# Nanobody mutations against a putative restriction endonuclease domain-containing protein from Actinomycetota

Target sequence: MADATAYLTYTELCALPDDGLRHEIIEGQHLVTPAPGLAHQHAVARLVQVLMDWADAHGGVVSPAPTDVYFGEIDVVEPDVVVVTFEHRERVEERFVRGAPDIAVEVSSPSTRERDRGRKRALYEREGVGELWLVDLDAEQVALHRRESERFAAPVVLGGDEEVTSPRLPGFALPVRRLVTSPLD

Starting nanobody, numbered sequentially along the chain: QVQLQESGGGLVQAGGSLRLSCTASGRTSSIDTMGWFRQAPGKEREFVATVIFDGDIIDYADSVKGRFTISRDNAKNTVYLQMNSLKPEDTAVYYCAAPARREGNAGGFALYWGQGTQVTVSS

The two are predicted to dock like this:
Amino acid sequence: MADATAYLTYTELCALPDDGLRHEIIEGQHLVTPAPGLAHQHAVARLVQVLMDWADAHGGVVSPAPTDVYFGEIDVVEPDVVVVTFEHRERVEERFVRGAPDIAVEVSSPSTRERDRGRKRALYEREGVGELWLVDLDAEQVALHRRESERFAAPVVLGGDEEVTSPRLPGFALPVRRLVTSPLD
Amino acid sequence: QVQLQESGGGLVQAGGSLRLSCTASGRTSSIDTMGWFRQAPGKEREFVATVIFDGDIIDYADSVKGRFTISRDNAKNTVYLQMNSLKPEDTAVYYCAAPARREGNAGGFALYWGQGTQVTVSS
């Protein structure tokens, strides 16, 4: 179970033992998340597959977790998938994405608390992330939070045969059902 | 093994300036980040400034932005903290910290701390 425990910085986080868990810092609050289940990982793999096909044609970077996104010492997250377009390729560094990716993707997990989810969304909005994609495997939906100026616009919720698209990813389209269908069914 | 030594603390009037130094010795090639933390009496240690060497990525605590500047001299294995426009609230013991890659097959990092240098800002 993920806990908000002690005030933490990235410098301090680097010295923690590798325990196989996901460690994030939001406004200095340490969030620890257990390893995801198979359905979660299958959705991530599918998404990476189709995003990489797009990136190969357009020159971008796609990376699944664990990949750090470093906004600063007290704000370091590990989205399930990050996309950095060719235009913003200077943000990609060996140890992390420095600052806002073009797209951050979060796939639902039973361990994620609603309060922590809301704080993470607010951080993405504050730090200039272009789009936040919230994949809800239980509801079989994707919510797209797209940046307009300094804020995310109202989310667009998609399901079934509706396609996930992005103005940042010209030509990309993925039916929601293809992303959220469990391999266990 | 890594040792960190701070210097440059002292007593200064509000509005004044101090420059802290932290010099690393030992396995300095295992260090890729150095930072400054501070602890006032009865309070928890708090983050002040860091520099990640790869890319010279610098961050500051909100309370010191615009007043403090971190810099480094790679040839001397030294980081500096230039503290301007000091306030009584800045009074604390200032610590240098560095995560360093563990030696051998152990993997991971160990966090090393200096002994601290006192900064006292009088009103």

All structures here were computed rather than measured, as was every verdict on whether a mutation strengthened binding, weakened it or left it alone.

## Design 1: Asp59Asn

Asp59Asn, in the binder's CDR2, was predicted to impair binding relative to the starting design, the initial baseline. Aspartate had rested against target Gly72 and Glu73 and hydrogen-bonded to the Glu73 backbone. With asparagine, the nanobody docked differently and the side chain only grazed target Glu87. The two residues are similar in size, so the carboxylate itself probably mattered, perhaps as a strong acceptor for a backbone NH.

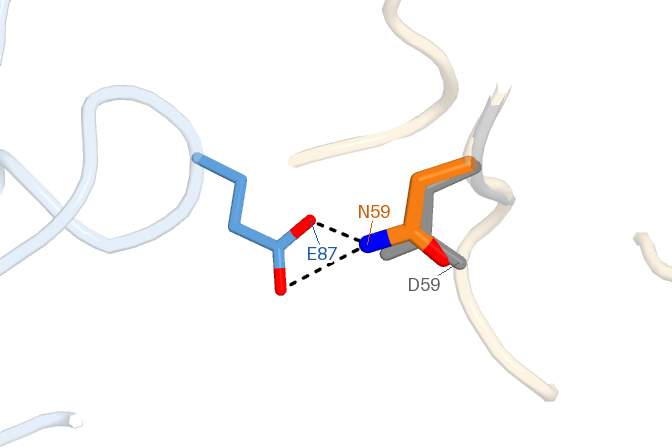
Asp59Asn near target Glu87 in the new pose, with the old side chain gray, the new one orange and target residues blue. Dashes in these pictures mark polar contacts in a single prediction; the text goes by what most predictions agree on, which may be fewer bonds.

## Design 2: Leu111Val

The calculation strongly disfavored Leu111Val, in CDR3. Leucine had lain against Glu12 and Ala15 on a target helix, whereas the mutant had no reliable docking arrangement. Valine is also hydrophobic, but it is shorter and branches nearer the backbone, so it may not have reached the helix.

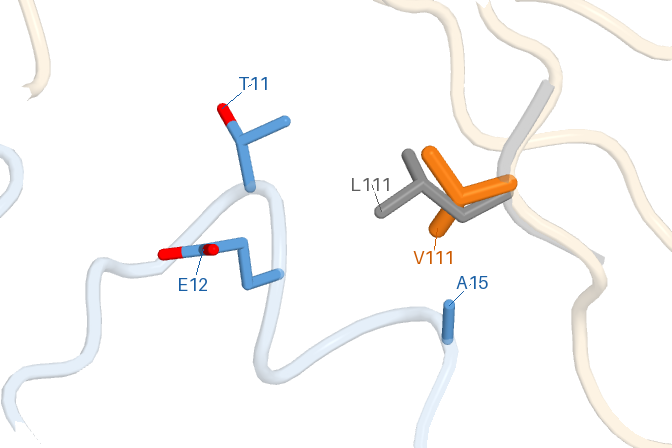
Leu111Val laid onto the earlier pose, with target Thr11, Glu12 and Ala15.

## Design 3: Thr50His

Thr50His, in CDR2, was expected to hurt binding severely. The small threonine had fitted against target Glu73 and hydrogen-bonded to it. Histidine can form hydrogen bonds too, but the mutant could not be placed with confidence, suggesting too little room for its ring.

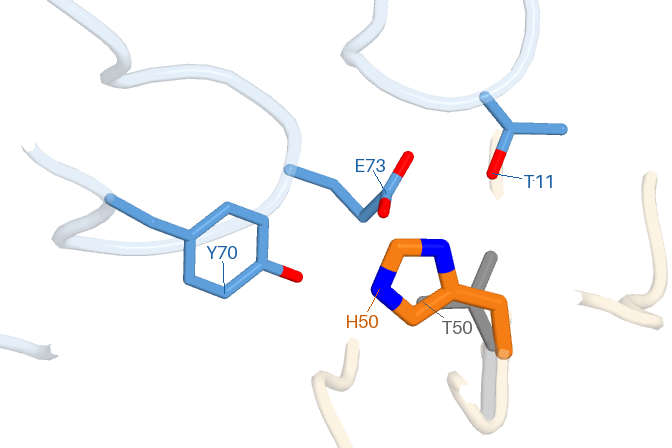
Thr50His laid onto the earlier pose, with target Thr11, Tyr70 and Glu73.

## Design 4: Ile57Gln

Ile57Gln, also in CDR2, was predicted to impair binding greatly. Isoleucine had nestled against target Tyr70, Phe96 and Arg98, and no convincing complex emerged with glutamine. Aromatic rings and the hydrocarbon stem of arginine offer a greasy surface, which likely suited a polar amide poorly.

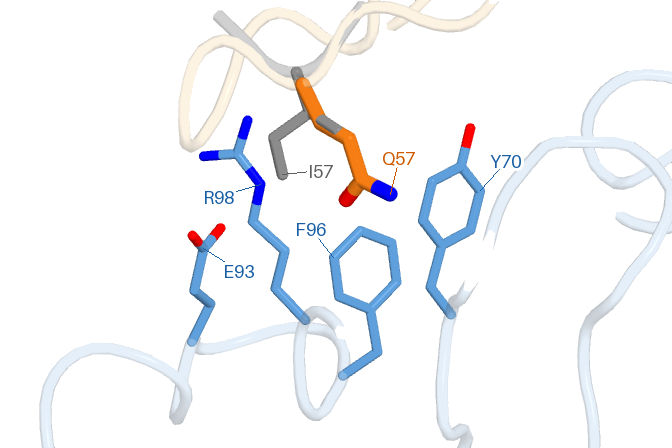
Ile57Gln laid onto the earlier pose, with target Tyr70, Glu93, Phe96 and Arg98.

## Design 5: Arg102Ser

Arg102Ser, in CDR3, left predicted binding about the same. Arginine had only brushed target Ala15, and serine made no lasting contact, so the long, charged side chain apparently contributed little. The starting design remained the baseline.

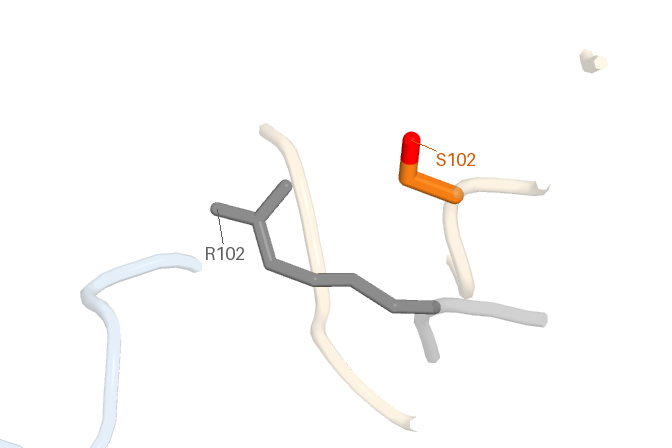
Arg102Ser in the new pose, with no target residue close enough to be drawn.

## Design 6: Ile52Gln

Ile52Gln, in CDR2, was heavily disfavored by the calculation. Isoleucine had sat among target Tyr10, Tyr70, Arg95 and Phe96, and the glutamine mutant found no dependable binding mode. Burying an amide in this largely aromatic cluster probably meant shedding water without enough compensating hydrogen bonds.

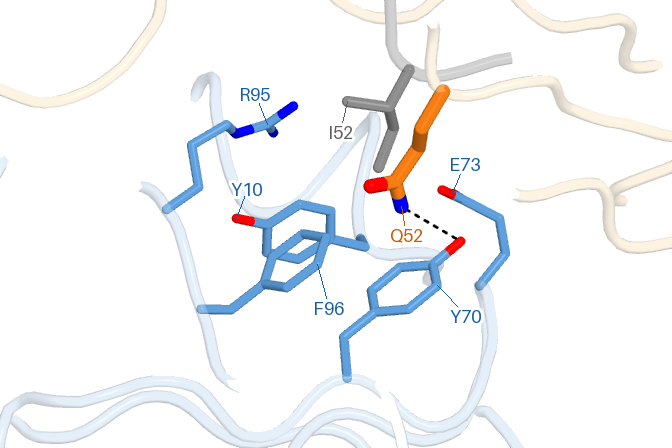
Ile52Gln with target Tyr10, Tyr70, Glu73, Arg95 and Phe96.

## Design 7: Asp59Tyr

Asp59Tyr was expected to hurt binding badly. The model could not settle on a complex, leaving nothing to replace aspartate's contacts with target Gly72 and Glu73. Like asparagine, tyrosine lacks the carboxylate, and its bulk close to the target backbone may have added to the penalty.

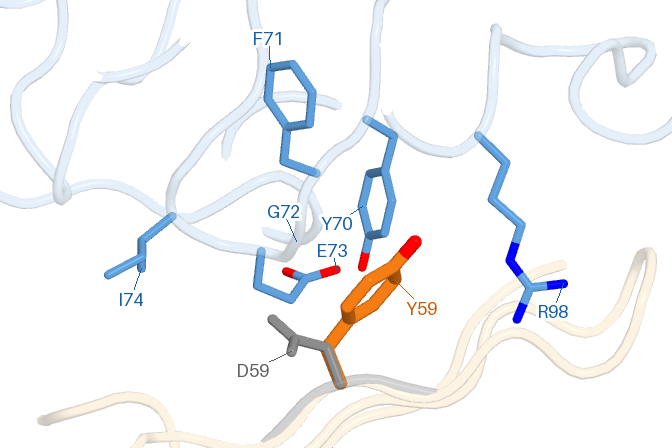
Asp59Tyr laid onto the earlier pose, with target Tyr70, Phe71, Gly72, Glu73, Ile74 and Arg98.

## Design 8: Asp54Ser

Asp54Ser, in CDR2, was predicted to improve binding. Aspartate had been at the fringe of target Glu93 and Glu94, while serine kept no regular contact with the target. Since the serine added no interaction, the likely benefit was relief of repulsion between negative charges, which can act without close contact. This design became the baseline.

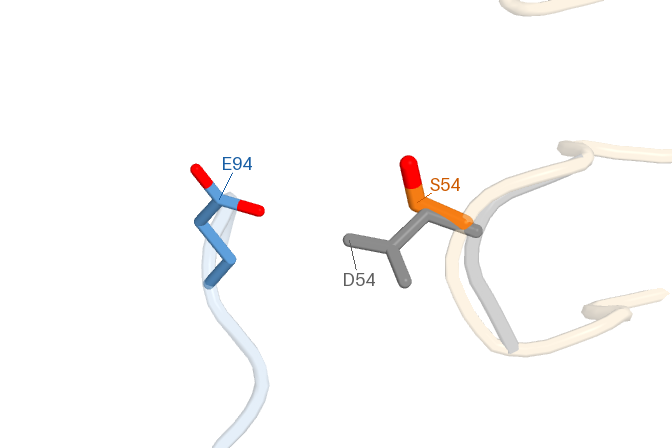
Asp54Ser with target Glu94.

## Design 9: Thr50Glu

The calculation disfavored Thr50Glu against the new baseline. Threonine's hydrogen bond to target Glu73 disappeared, and the nanobody adopted another orientation, with the glutamate against target Phe86. Like histidine, glutamate may have been too large for the original site, where it would also have faced the like charge of Glu73.

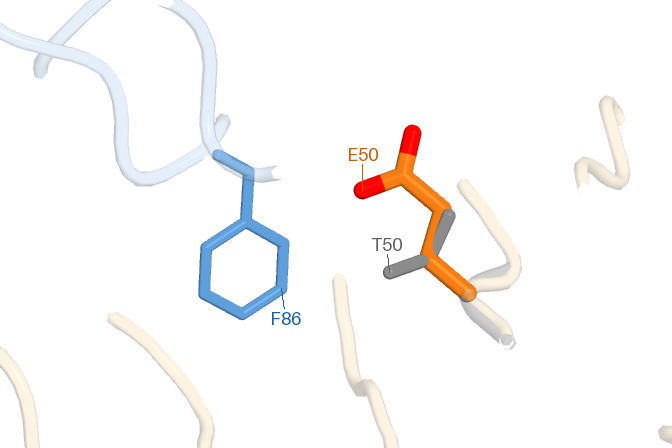
Thr50Glu in the new pose, with target Phe86.

## Design 10: Asp32Trp

Asp32Trp, in CDR1, was expected neither to help nor to hurt appreciably. Aspartate's salt bridge with target Arg95 gave way to tryptophan lying against Tyr10, Cys14 and Arg95. Elsewhere, binder Thr33 lost its hydrogen bond to Arg95, Ile52 lost touch with that arginine, and Asp59 no longer pressed against target Glu73. The broad ring's gains seemed to offset these losses, and the mutation was not kept.

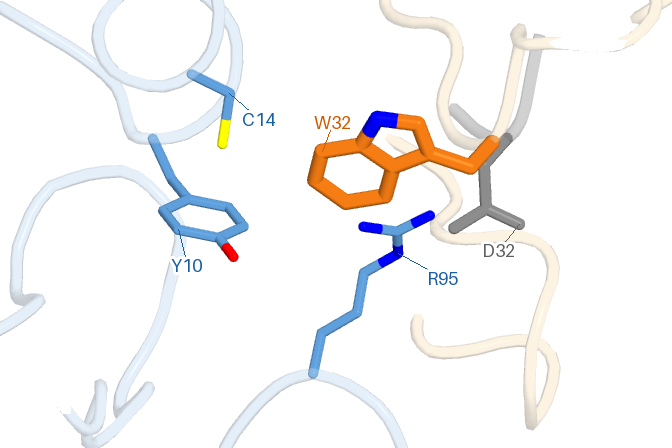
Asp32Trp with target Tyr10, Cys14 and Arg95.

## Design 11: Thr33Gln

Thr33Gln, in CDR1, was favored by the calculation. In the baseline, threonine had touched target Thr11 and hydrogen-bonded to Arg95. The longer glutamine instead hydrogen-bonded to Thr11 and Glu73, linking a target helix and loop, and binder framework residue Glu44 gained contact with target Ala6.

In exchange, the binder gave up the Asp32 salt bridge and the Ile52 contact with target Arg95, along with the Thr50 hydrogen bond to Glu73. Glutamine's reach may have provided a better overall fit. The baseline now carried Asp54Ser and Thr33Gln.

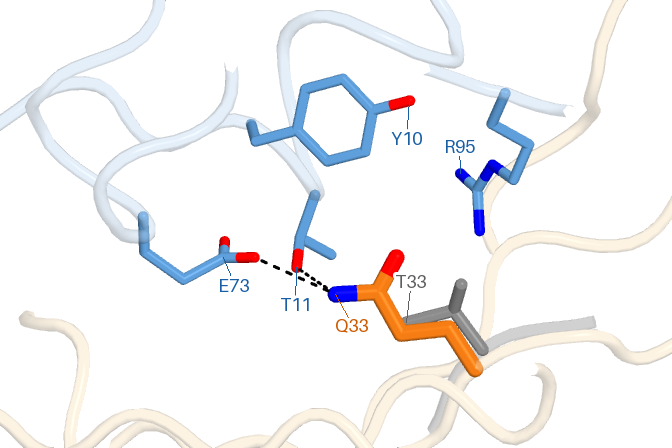
Thr33Gln with target Tyr10, Thr11, Glu73 and Arg95.

## Design 12: Gln33Glu

Gln33Glu was predicted to impair binding sharply. Glutamine had hydrogen-bonded to target Thr11 and Glu73, but glutamate yielded no trustworthy complex. This swap keeps the shape while replacing a neutral amide with a negative charge, which probably repelled Glu73.

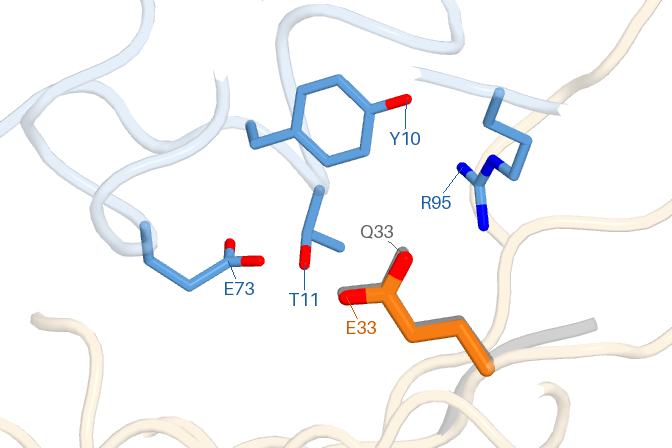
Gln33Glu laid onto the earlier pose, with target Tyr10, Thr11, Glu73 and Arg95.

## Design 13: Ile57Asp

Ile57Asp was expected to hurt binding greatly. In this baseline, isoleucine had contacted target Tyr70, Glu93, Phe96 and Arg98. Aspartate held on to none of them, the nanobody shifted, and binder Glu44 left target Ala6. Together with Ile57Gln, this suggested a need for hydrophobic surface that even a possible charge pairing with Arg98 could not replace.

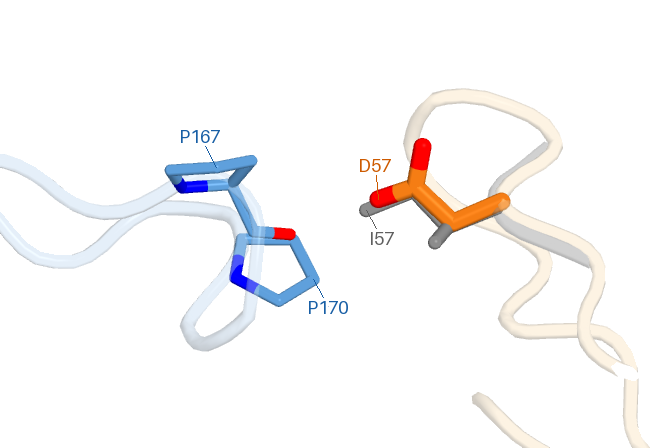
Ile57Asp in the new pose, with target Pro167 and Pro170.

## Design 14: Gly55Ser

The calculation was largely indifferent to Gly55Ser, in CDR2. Glycine had only skimmed target Glu93 and Arg98, whereas serine hydrogen-bonded to Glu93 and, through its backbone, to Arg98. Binder Asp32 also recovered its salt bridge with target Arg95, but Glu44 parted from target Ala6 and Ile57 from target Glu93. Surface hydrogen bonds compete with water, so the additions may have done little more than balance the losses. The baseline stayed as it was.

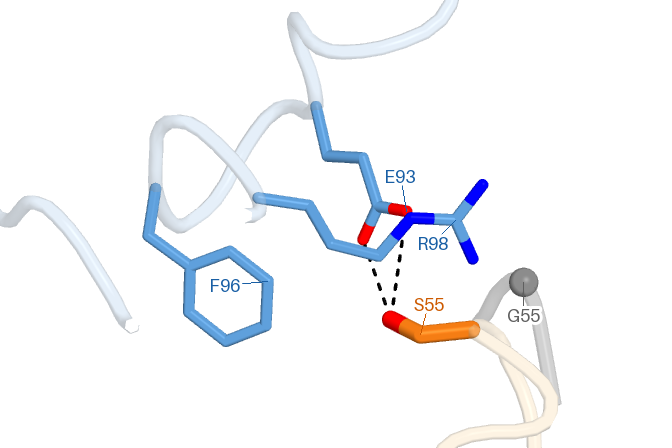
Gly55Ser with target Glu93, Phe96 and Arg98.

## Design 15: Gln33Leu

Gln33Leu was predicted to roughly preserve binding. Leucine traded glutamine's hydrogen bonds to target Thr11 and Glu73 for nonpolar contact with Tyr10 and Thr11. Binder Asp32 and Ile52 re-engaged target Arg95, and Thr50 regained its hydrogen bond to Glu73. Meanwhile, binder Phe37, Glu44 and Phe109 lost contact with target Glu12, Ala6 and Cys14, respectively. Glutamine's hydrogen bonds thus appeared replaceable, although with no clear gain from leucine, Gln33 was retained.

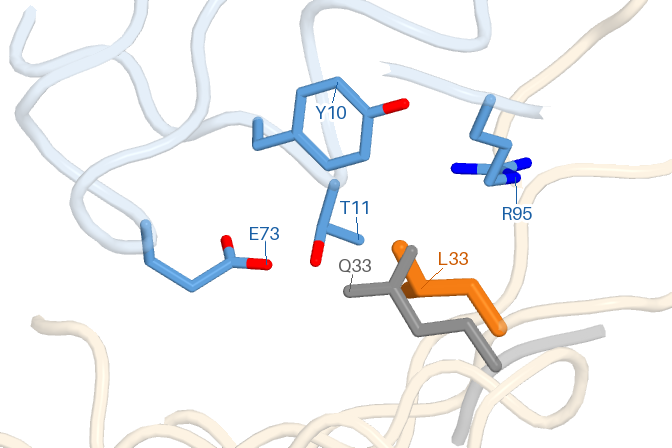
Gln33Leu with target Tyr10, Thr11, Glu73 and Arg95.

## The final design

The best design overall combined Asp54Ser and Thr33Gln. It was predicted to bind far better than the starting nanobody, and its interface was modelled with confidence.

Final sequence: QVQLQESGGGLVQAGGSLRLSCTASGRTSSIDQMGWFRQAPGKEREFVATVIFSGDIIDYADSVKGRFTISRDNAKNTVYLQMNSLKPEDTAVYYCAAPARREGNAGGFALYWGQGTQVTVSS

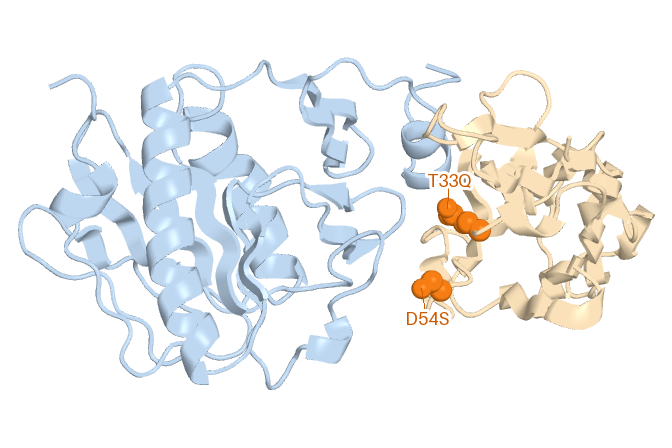
The whole final complex, with the target pale blue, the binder pale orange and the side chains that differ from the start as orange spheres.

## What this target wants from a binder

The predictions favored hydrophobic side chains at binder positions 52 and 57, where isoleucines covered the target's aromatic patch of Tyr10, Tyr70 and Phe96. They also favored leucine over the shorter valine at 111, against the helix bearing Glu12. Binder Phe37, Phe47, Pro99 and Phe109 supplied further packing around target residues 9 to 14 and Glu73, though their importance was not tested by mutation.

Around target Glu73, the calculations preferred a small threonine at binder position 50, aspartate at 59 for the backbone hydrogen bond, and a fairly long, uncharged residue at 33, either glutamine or leucine. At 54, near target Glu93 and Glu94, neutral serine was preferred to aspartate. Positions 32, 55 and 102 tolerated the replacements tried.

The predictions argued against polar residues at 52 and 57, a shorter side chain at 111, larger ones at 50, and negative charge at 33, 50 or 54. That caution about acids did not extend to Asp59, which the calculations favored keeping over both its replacements.